Designing a nanobody against PurS

The target is the bacterial phosphoribosylformylglycinamidine synthase subunit PurS: MFEVKITINLKPTVNNPEGLTIKSSLESLGFSNLNSVRVGKNIIVKIDSDDKNEVILQVEEMCSKLLANPIIEQYEFDINQI

The starting nanobody, numbered sequentially along its chain: QVQLVESGGGLVQPGGSLRLSCAASGFTVEDAIMNWYRQVPGQGLEWVTSILLQGQEIYADSVKGRFTVSRDNPKSTVSLQMNSLKPEDTGVYYCMAYEVGDRRTEHWGQGTQVTVSS

Co-folded model of the target and the binder:
Amino acid sequence: MFEVKITINLKPTVNNPEGLTIKSSLESLGFSNLNSVRVGKNIIVKIDSDDKNEVILQVEEMCSKLLANPIIEQYEFDINQI
Amino acid sequence: QVQLVESGGGLVQPGGSLRLSCAASGFTVEDAIMNWYRQVPGQGLEWVTSILLQGQEIYADSVKGRFTVSRDNPKSTVSLQMNSLKPEDTGVYYCMAYEVGDRRTEHWGQGTQVTVSS
């Protein structure tokens, strides 16, 4: 069995409205030295397989078909056997 | 017509280095997952490394820290830099392109022999 941790973020050139809102709120609380705040997604998938390469191909299809929009988002994933 | 052609194999001493190349034609390399496999005679294929659609590199545990995969999109090539080679790295190395999408098609090269021996 494999645990796959998928990190999905907006590309650096794309505005992150949630991050801007959080930055504003943190500044209101007194955290005044912030350069930037950005928010992304962490998706954890457990896959019942003993073939790491098969898992790699499968997760790429998940990202391509559903989990990420490759026009505005970038992603990476880590695969650990559990 | 899709073609993958591996080159750069040869005989090298333990601890040595080789650089394999995979020339691709008939598709856009950045639109496919590019993979390296190897086969030891009398054994099954072993996955070695992949370079993913967005450029992330993933390695088998047996080659981490010694092998580096790279992609040159303008030249339509994928390379495998193999350092600190061991006798157990001996085998036929295959390039494989996996096209994500409607057909989910695998394309295989002919392989190139790597021999690590005194």
């Amino acid at each position: 069995m494999f645990e796959v941790k998928i990190t999905i973020n907006l590309k650096p050139t794309v505005n992150n409205p949630e991050g801007l809102t959080i930055k504003s709120s943190l500044e209101s609380l007194g955290f005044s030295n912030l350069n930037s705040v950005r928010v992304g997604k962490n998706i954890i998938v457990k896959i019942d397989s003993d073939d790491k390469n098969e898992v790699i191909l499968q997760v790429e299809e998940m990202c391509s078909k559903l989990l990420a929009n490759p026009i505005i988002e970038q992603y990476e994933f880590d695969i650990n056997q559990i | 017509q899709v073609q993958l052609v591996e080159s750069g194999g040869g005989l090298v001493q333990p601890g040595g280095s080789l650089r394999l190349s995979c020339a691709a034609s008939g598709f856009t390399v950045e639109d496919a997952i590019m993979n390296w496999y190897r086969q030891v005679p009398g054994q099954g294929l072993e996955w070695v490394t992949s370079i993913l659609l967005q450029g992330q590199e993933i390695y088998a545990d047996s080659v981490k820290g010694r092998f580096t995969v790279s992609r040159d999109n303008p030249k339509s090539t994928v390379s495998l830099q193999m350092n600190s080679l061991k006798p157990e790295d001996t085998g036929v190395y295959y390039c494989m392109a996996y096209e994500v999408g409607d057909r989910r098609t695998e394309h295989w090269g002919q392989g190139t022999q790597v021999t690590v021996s005194s």

Every structure and every effect on binding here is a computer model's estimate, plausible but not measured.

1. We begin in the nanobody's CDR3 with Val100→Asp, and predicted affinity falls. The model cannot place either version on the target with confidence, so there are no contacts to explain the loss. The starting design remains the current lead.

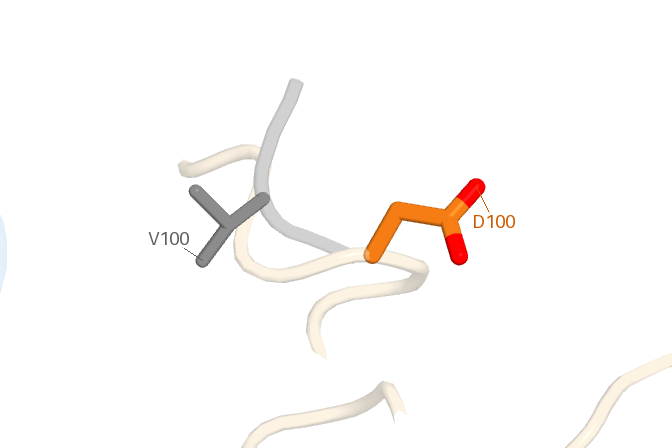
Val100→Asp, with the old binder laid onto the new pose and the old side chain gray, the new one orange and no target residue (blue in these close-ups) near enough to draw. Only one of the repeated predictions is pictured each time, with dashes for its possible hydrogen bonds; the description keeps to bonds found in a majority of the models.

2. Ile33→Val, in CDR1, brings a predicted gain. Where there was no reliable pose, we now see one, with Val33 against Leu57 and Glu60 on a target helix. Valine is one carbon smaller, which may let the two surfaces settle together. This variant becomes the current lead.

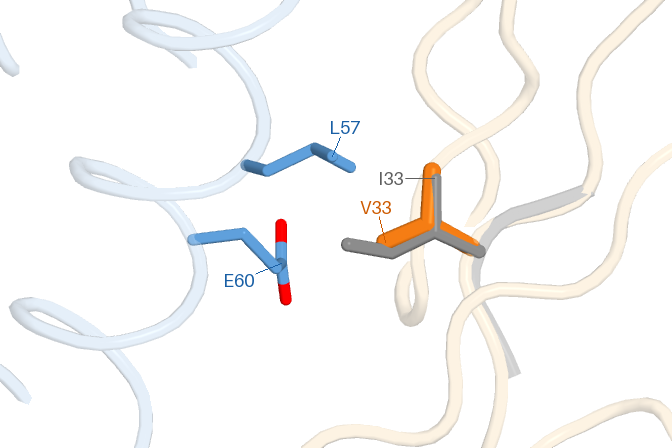
Ile33→Val beside target Leu57 and Glu60.

3. Back in CDR3, Val100→Ile is predicted to be helpful. Valine touches only the target's Glu61, whereas isoleucine also reaches Glu60, probably covering more of the glutamates' hydrocarbon stems. The binder's Leu53 gains a backbone hydrogen bond to Glu60, although its Tyr98 loses touch with Glu61. We keep Ile100.

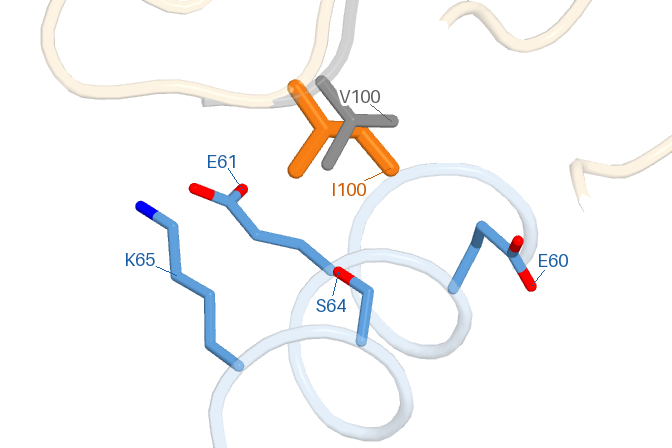
Val100→Ile with target Glu60, Glu61, Ser64 and Lys65.

4. With Ile100→Trp, predicted affinity hardly moves. The large ring adds the target's Ser64 and Lys65 to the two glutamates, and binder Leu52 meets Glu60. But binder Gly101 loses its backbone hydrogen bond to Lys65, so the changes may cancel. Isoleucine stays.

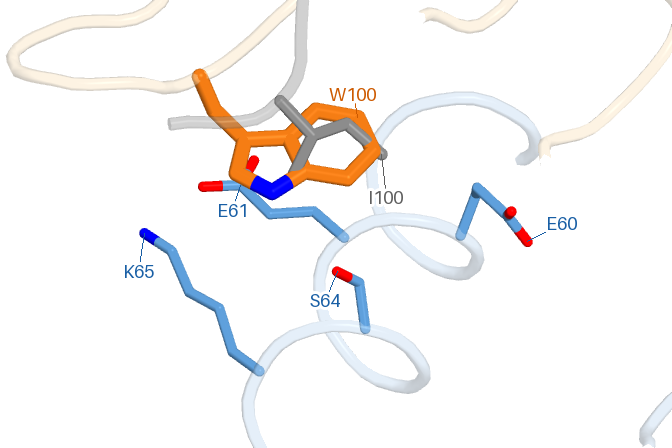
Ile100→Trp with target Glu60, Glu61, Ser64 and Lys65.

5. Tyr98→Leu, also in CDR3, causes a large predicted loss. Tyrosine rests on the target's Leu57, and with leucine in its place the model no longer finds a convincing pose. A greasy side chain alone does not seem to be enough, and we retain Tyr98.

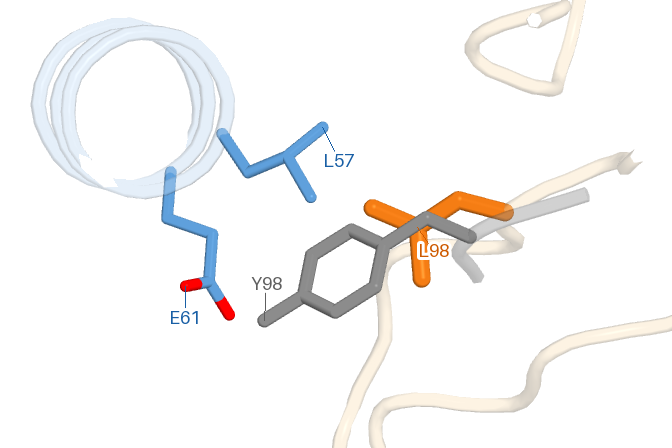
Tyr98→Leu near target Leu57 and Glu61.

6. Ile100→Ser is disfavored by the calculation. Small, polar serine keeps the target's Glu61 but misses Glu60. Binder Tyr98 regains Glu61, yet the backbone hydrogen bonds from Leu53 and Gly101 disappear, as does packing between binder Tyr37 and target Asn53. Position 100 appears to need nonpolar bulk, so the current lead stands.

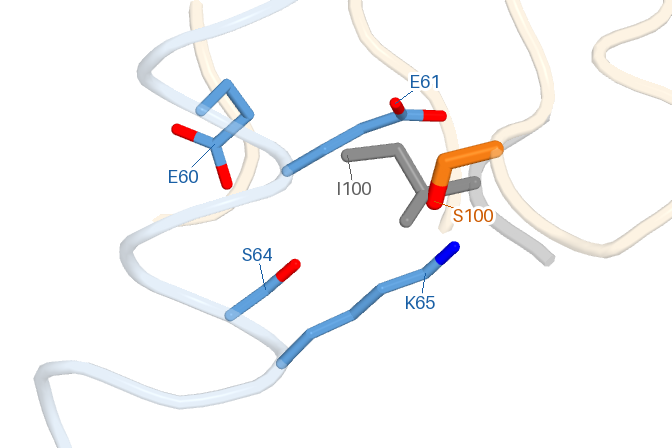
Ile100→Ser with target Glu60, Glu61, Ser64 and Lys65.

7. In CDR2 we try Leu53→Lys, and predicted affinity decreases. A positive charge near the target's Glu60 sounds attractive, but lysine forms no salt bridge. It still lies against Glu60 and adds a hydrogen bond to Ser64, while the backbone bond to Glu60 is lost. That looks like a poor trade, and leucine stays.

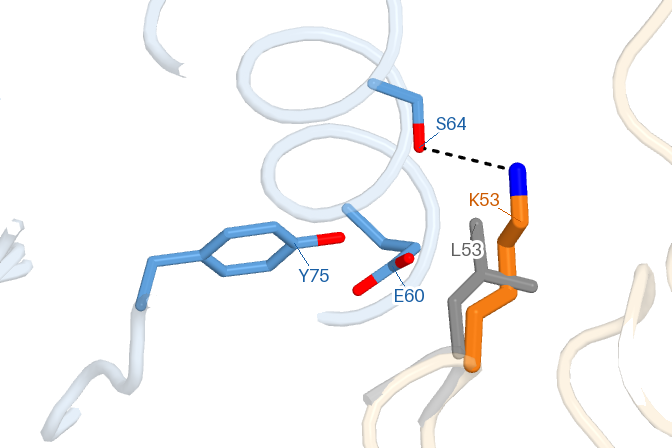
Leu53→Lys near target Glu60, Ser64 and Tyr75.

8. Val33→Ile restores the original CDR1 residue and is predicted to be very harmful. Both side chains touch the target's Leu57 and Glu60, so the contacts do not explain it. Both swaps at this position favor valine, which suggests a space too tight for the extra carbon. We keep Val33.

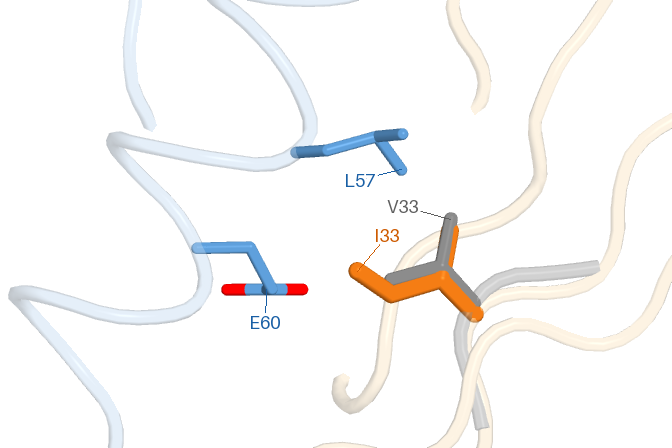
Val33→Ile beside target Leu57 and Glu60.

9. For Tyr98→Trp, predicted affinity falls sharply. Tyrosine's contact with target Leu57 gives way to no dependable pose at all. Since neither leucine nor a larger aromatic can stand in, the site may need tyrosine's particular shape or its hydroxyl. Tyr98 remains.

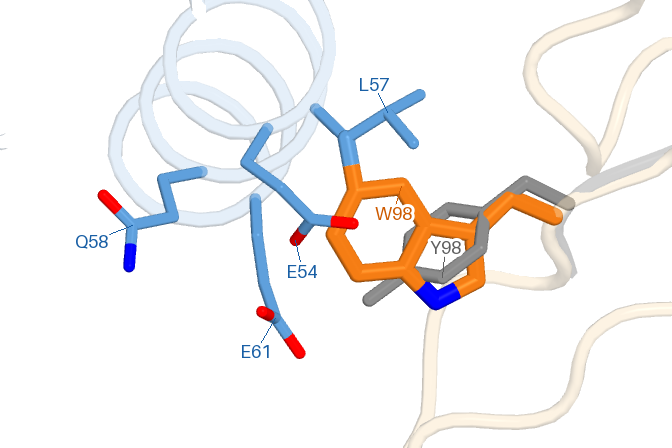
Tyr98→Trp near target Glu54, Leu57, Gln58 and Glu61.

10. Ser50→Trp, in CDR2, is strongly disfavored by the calculation. Serine only grazes the target's Ile56, while tryptophan presses on both Ile56 and Asn53. Binder Arg104 also picks up target Leu57 and a salt bridge to Glu54. However, framework Trp47 loses Asn53 and Ile56, and Tyr37 loses Asn53. The new ring seems to crowd out its neighbors, so we stay with serine.

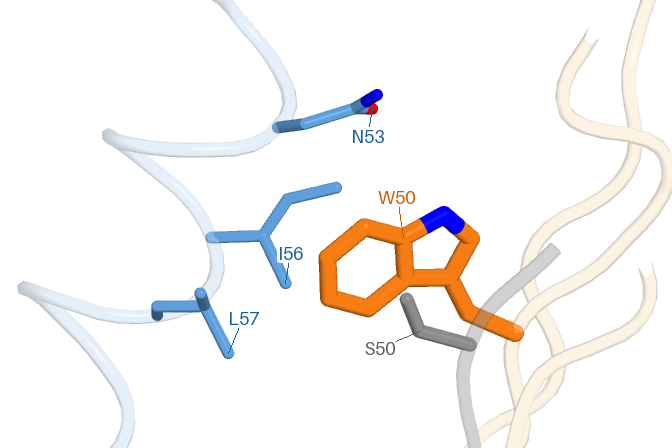
Ser50→Trp with target Asn53, Ile56 and Leu57.

11. Arg104→Phe, in CDR3, gives a steep predicted loss. Arginine lies along the target's Glu61 and forms a salt bridge with it. Phenylalanine touches Glu61 and Lys65 but cannot pair with a charge, and binder Gly101 loses its hydrogen bond to Lys65. A bulky nonpolar ring may sit badly among these charged groups. Arginine stays.

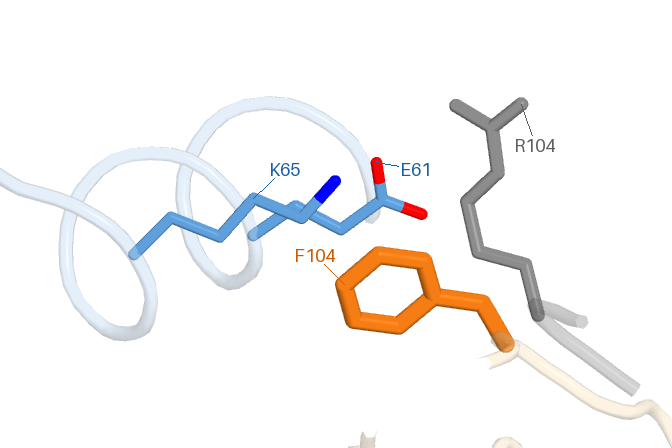
Arg104→Phe with target Glu61 and Lys65.

12. Ile58→Tyr, in CDR2, is predicted to be harmful. Like isoleucine, tyrosine contacts the target's Ile56 and Phe77, and it adds a hydrogen bond to the Phe77 backbone. Binder Leu52 gains Ile56 and Glu60, but Tyr37 stops packing on target Asn53, and Leu53 loses its backbone bond to Glu60. The new hydrogen bond apparently does not compensate, and the current lead is unchanged.

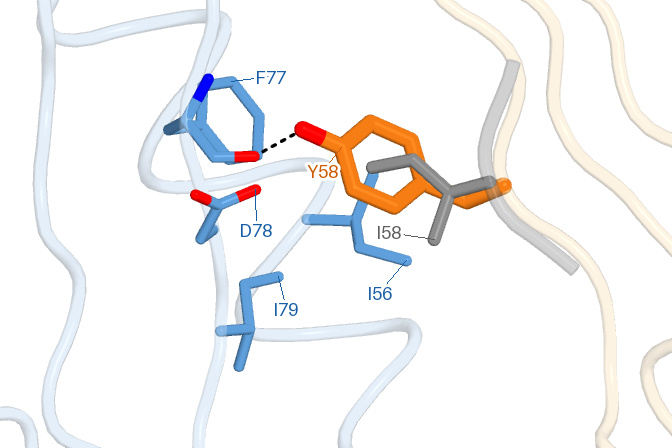
Ile58→Tyr near target Ile56, Phe77, Asp78 and Ile79.

13. With Ile58→Phe, predicted affinity rises. The ring keeps the target's Ile56 and Phe77 and extends to Ile79. Binder Leu52 and Tyr37 change their packing as they did with tyrosine, but the Leu53 backbone bond survives. The two rings differ only by a hydroxyl, so this hydrophobic patch seems to prefer a purely nonpolar partner. This variant becomes the current lead.

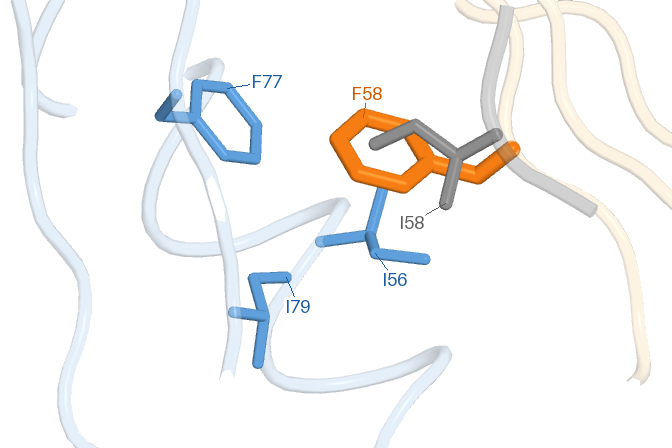
Ile58→Phe with target Ile56, Phe77 and Ile79.

14. Arg103→Gly, in CDR3, is predicted to be harmless, though it brings no gain. Neither residue makes a lasting contact with the target, so there is presumably little to lose. We carry on with Arg103.

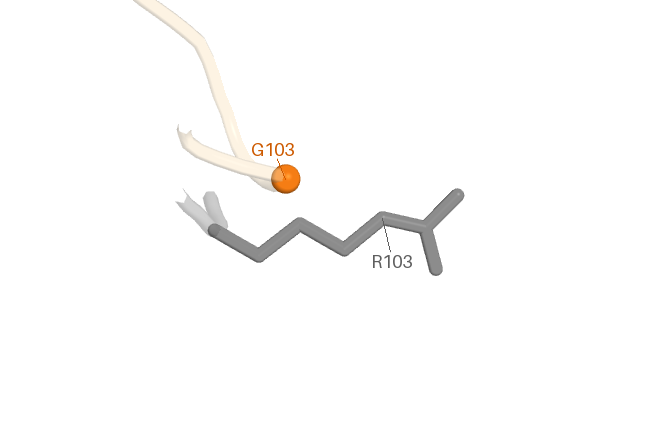
Arg103→Gly, with no target residue near enough to draw.

15. Next door, Arg104→Gly leaves predicted affinity about level. The salt bridge to target Glu61 vanishes, and glycine scarcely brushes that residue. The bridge thus seems dispensable in the current lead, and phenylalanine's earlier penalty may have come more from the ring than from the missing charge. Arginine is retained.

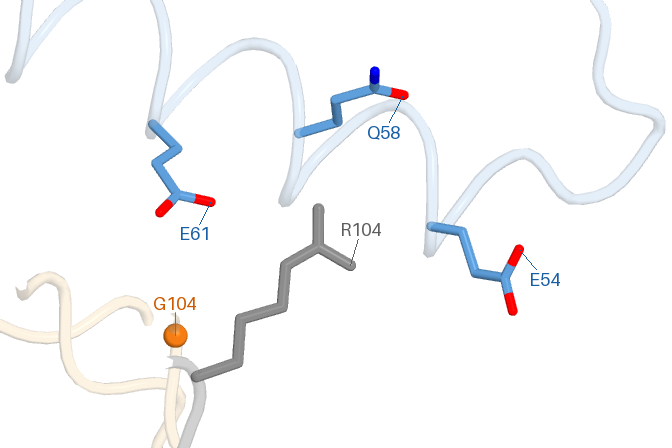
Arg104→Gly near target Glu54, Gln58 and Glu61.

16. The calculation is similarly indifferent to Arg104→His. Histidine replaces the salt bridge with a hydrogen bond and packing against target Glu61. A smaller, polar ring seems acceptable on this charged surface, but it offers no advantage, so Arg104 stays.

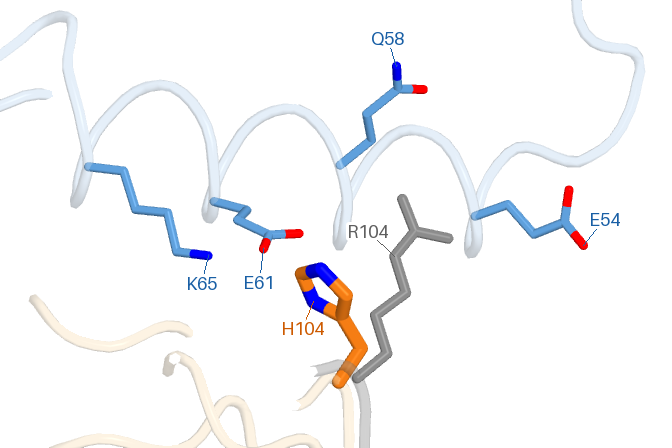
Arg104→His near target Glu54, Gln58, Glu61 and Lys65.

17. Gln54→Asn shortens a CDR2 side chain by one carbon, and predicted affinity decreases greatly. Glutamine hydrogen-bonds to the backbone of target Glu73 and Tyr75 and lies against Gln74 and Tyr75. Asparagine keeps only the Tyr75 bond. Binder Leu52 loses Ile56 and Glu60, and Leu53 loses its backbone bond, despite new contacts from Trp47 to target Lys52 and from Ile100 to Glu60. Glutamine's reach probably anchors the loop, and we keep it.

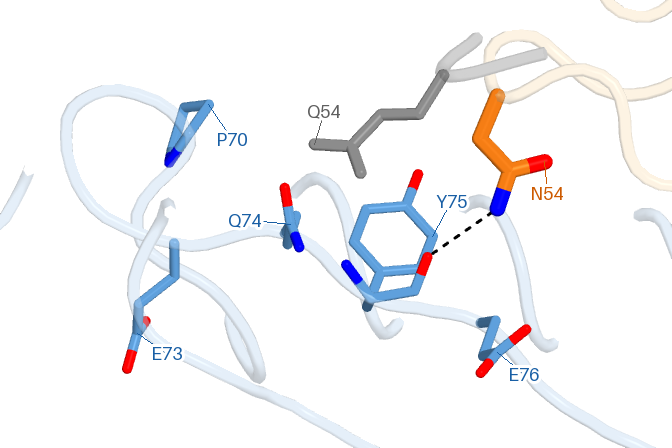
Gln54→Asn near target Pro70, Glu73, Gln74, Tyr75 and Glu76.

The best design is variant 13, which combines Ile33→Val, Ile58→Phe and Val100→Ile. It is strongly favored over the start by the calculation, although the model has only moderate confidence in its interface.

Its sequence is: QVQLVESGGGLVQPGGSLRLSCAASGFTVEDAVMNWYRQVPGQGLEWVTSILLQGQEFYADSVKGRFTVSRDNPKSTVSLQMNSLKPEDTGVYYCMAYEIGDRRTEHWGQGTQVTVSS

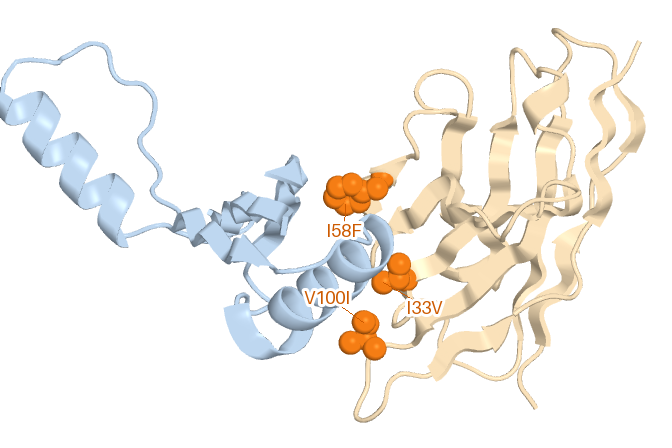
The final complex, with the target pale blue, the binder pale orange and the side chains that differ from the start shown as orange spheres.

So what does PurS want? The predictions favor a binder that spans the helix from Asn53 to Lys65 and the strand from Glu73 to Ile79. On the helix, they favor a compact valine at binder position 33 against Leu57 and Glu60, tyrosine at 98 against Leu57 and Glu61, and a sizeable nonpolar residue at 100, where isoleucine suffices. Leucine at 53 preserves a backbone hydrogen bond to Glu60, and a small residue at 50 appears to leave room for binder Tyr37 and Trp47 to meet the helix.

Along the strand, they favor glutamine at 54, long enough to bond to the backbone of both Glu73 and Tyr75, and phenylalanine at 58 on the hydrophobic patch of Ile56, Phe77 and Ile79. Binder Leu52 and Gln56 also make contact here, though neither is varied.

The arginines at 103 and 104 each look optional. The things to avoid are extra bulk at 33 or 50, lysine at 53, a shorter amide at 54, a ring hydroxyl at 58, leucine or tryptophan at 98, small polar residues at 100 and phenylalanine at 104. In these predictions, a new contact seldom pays when it costs a neighbor its hold.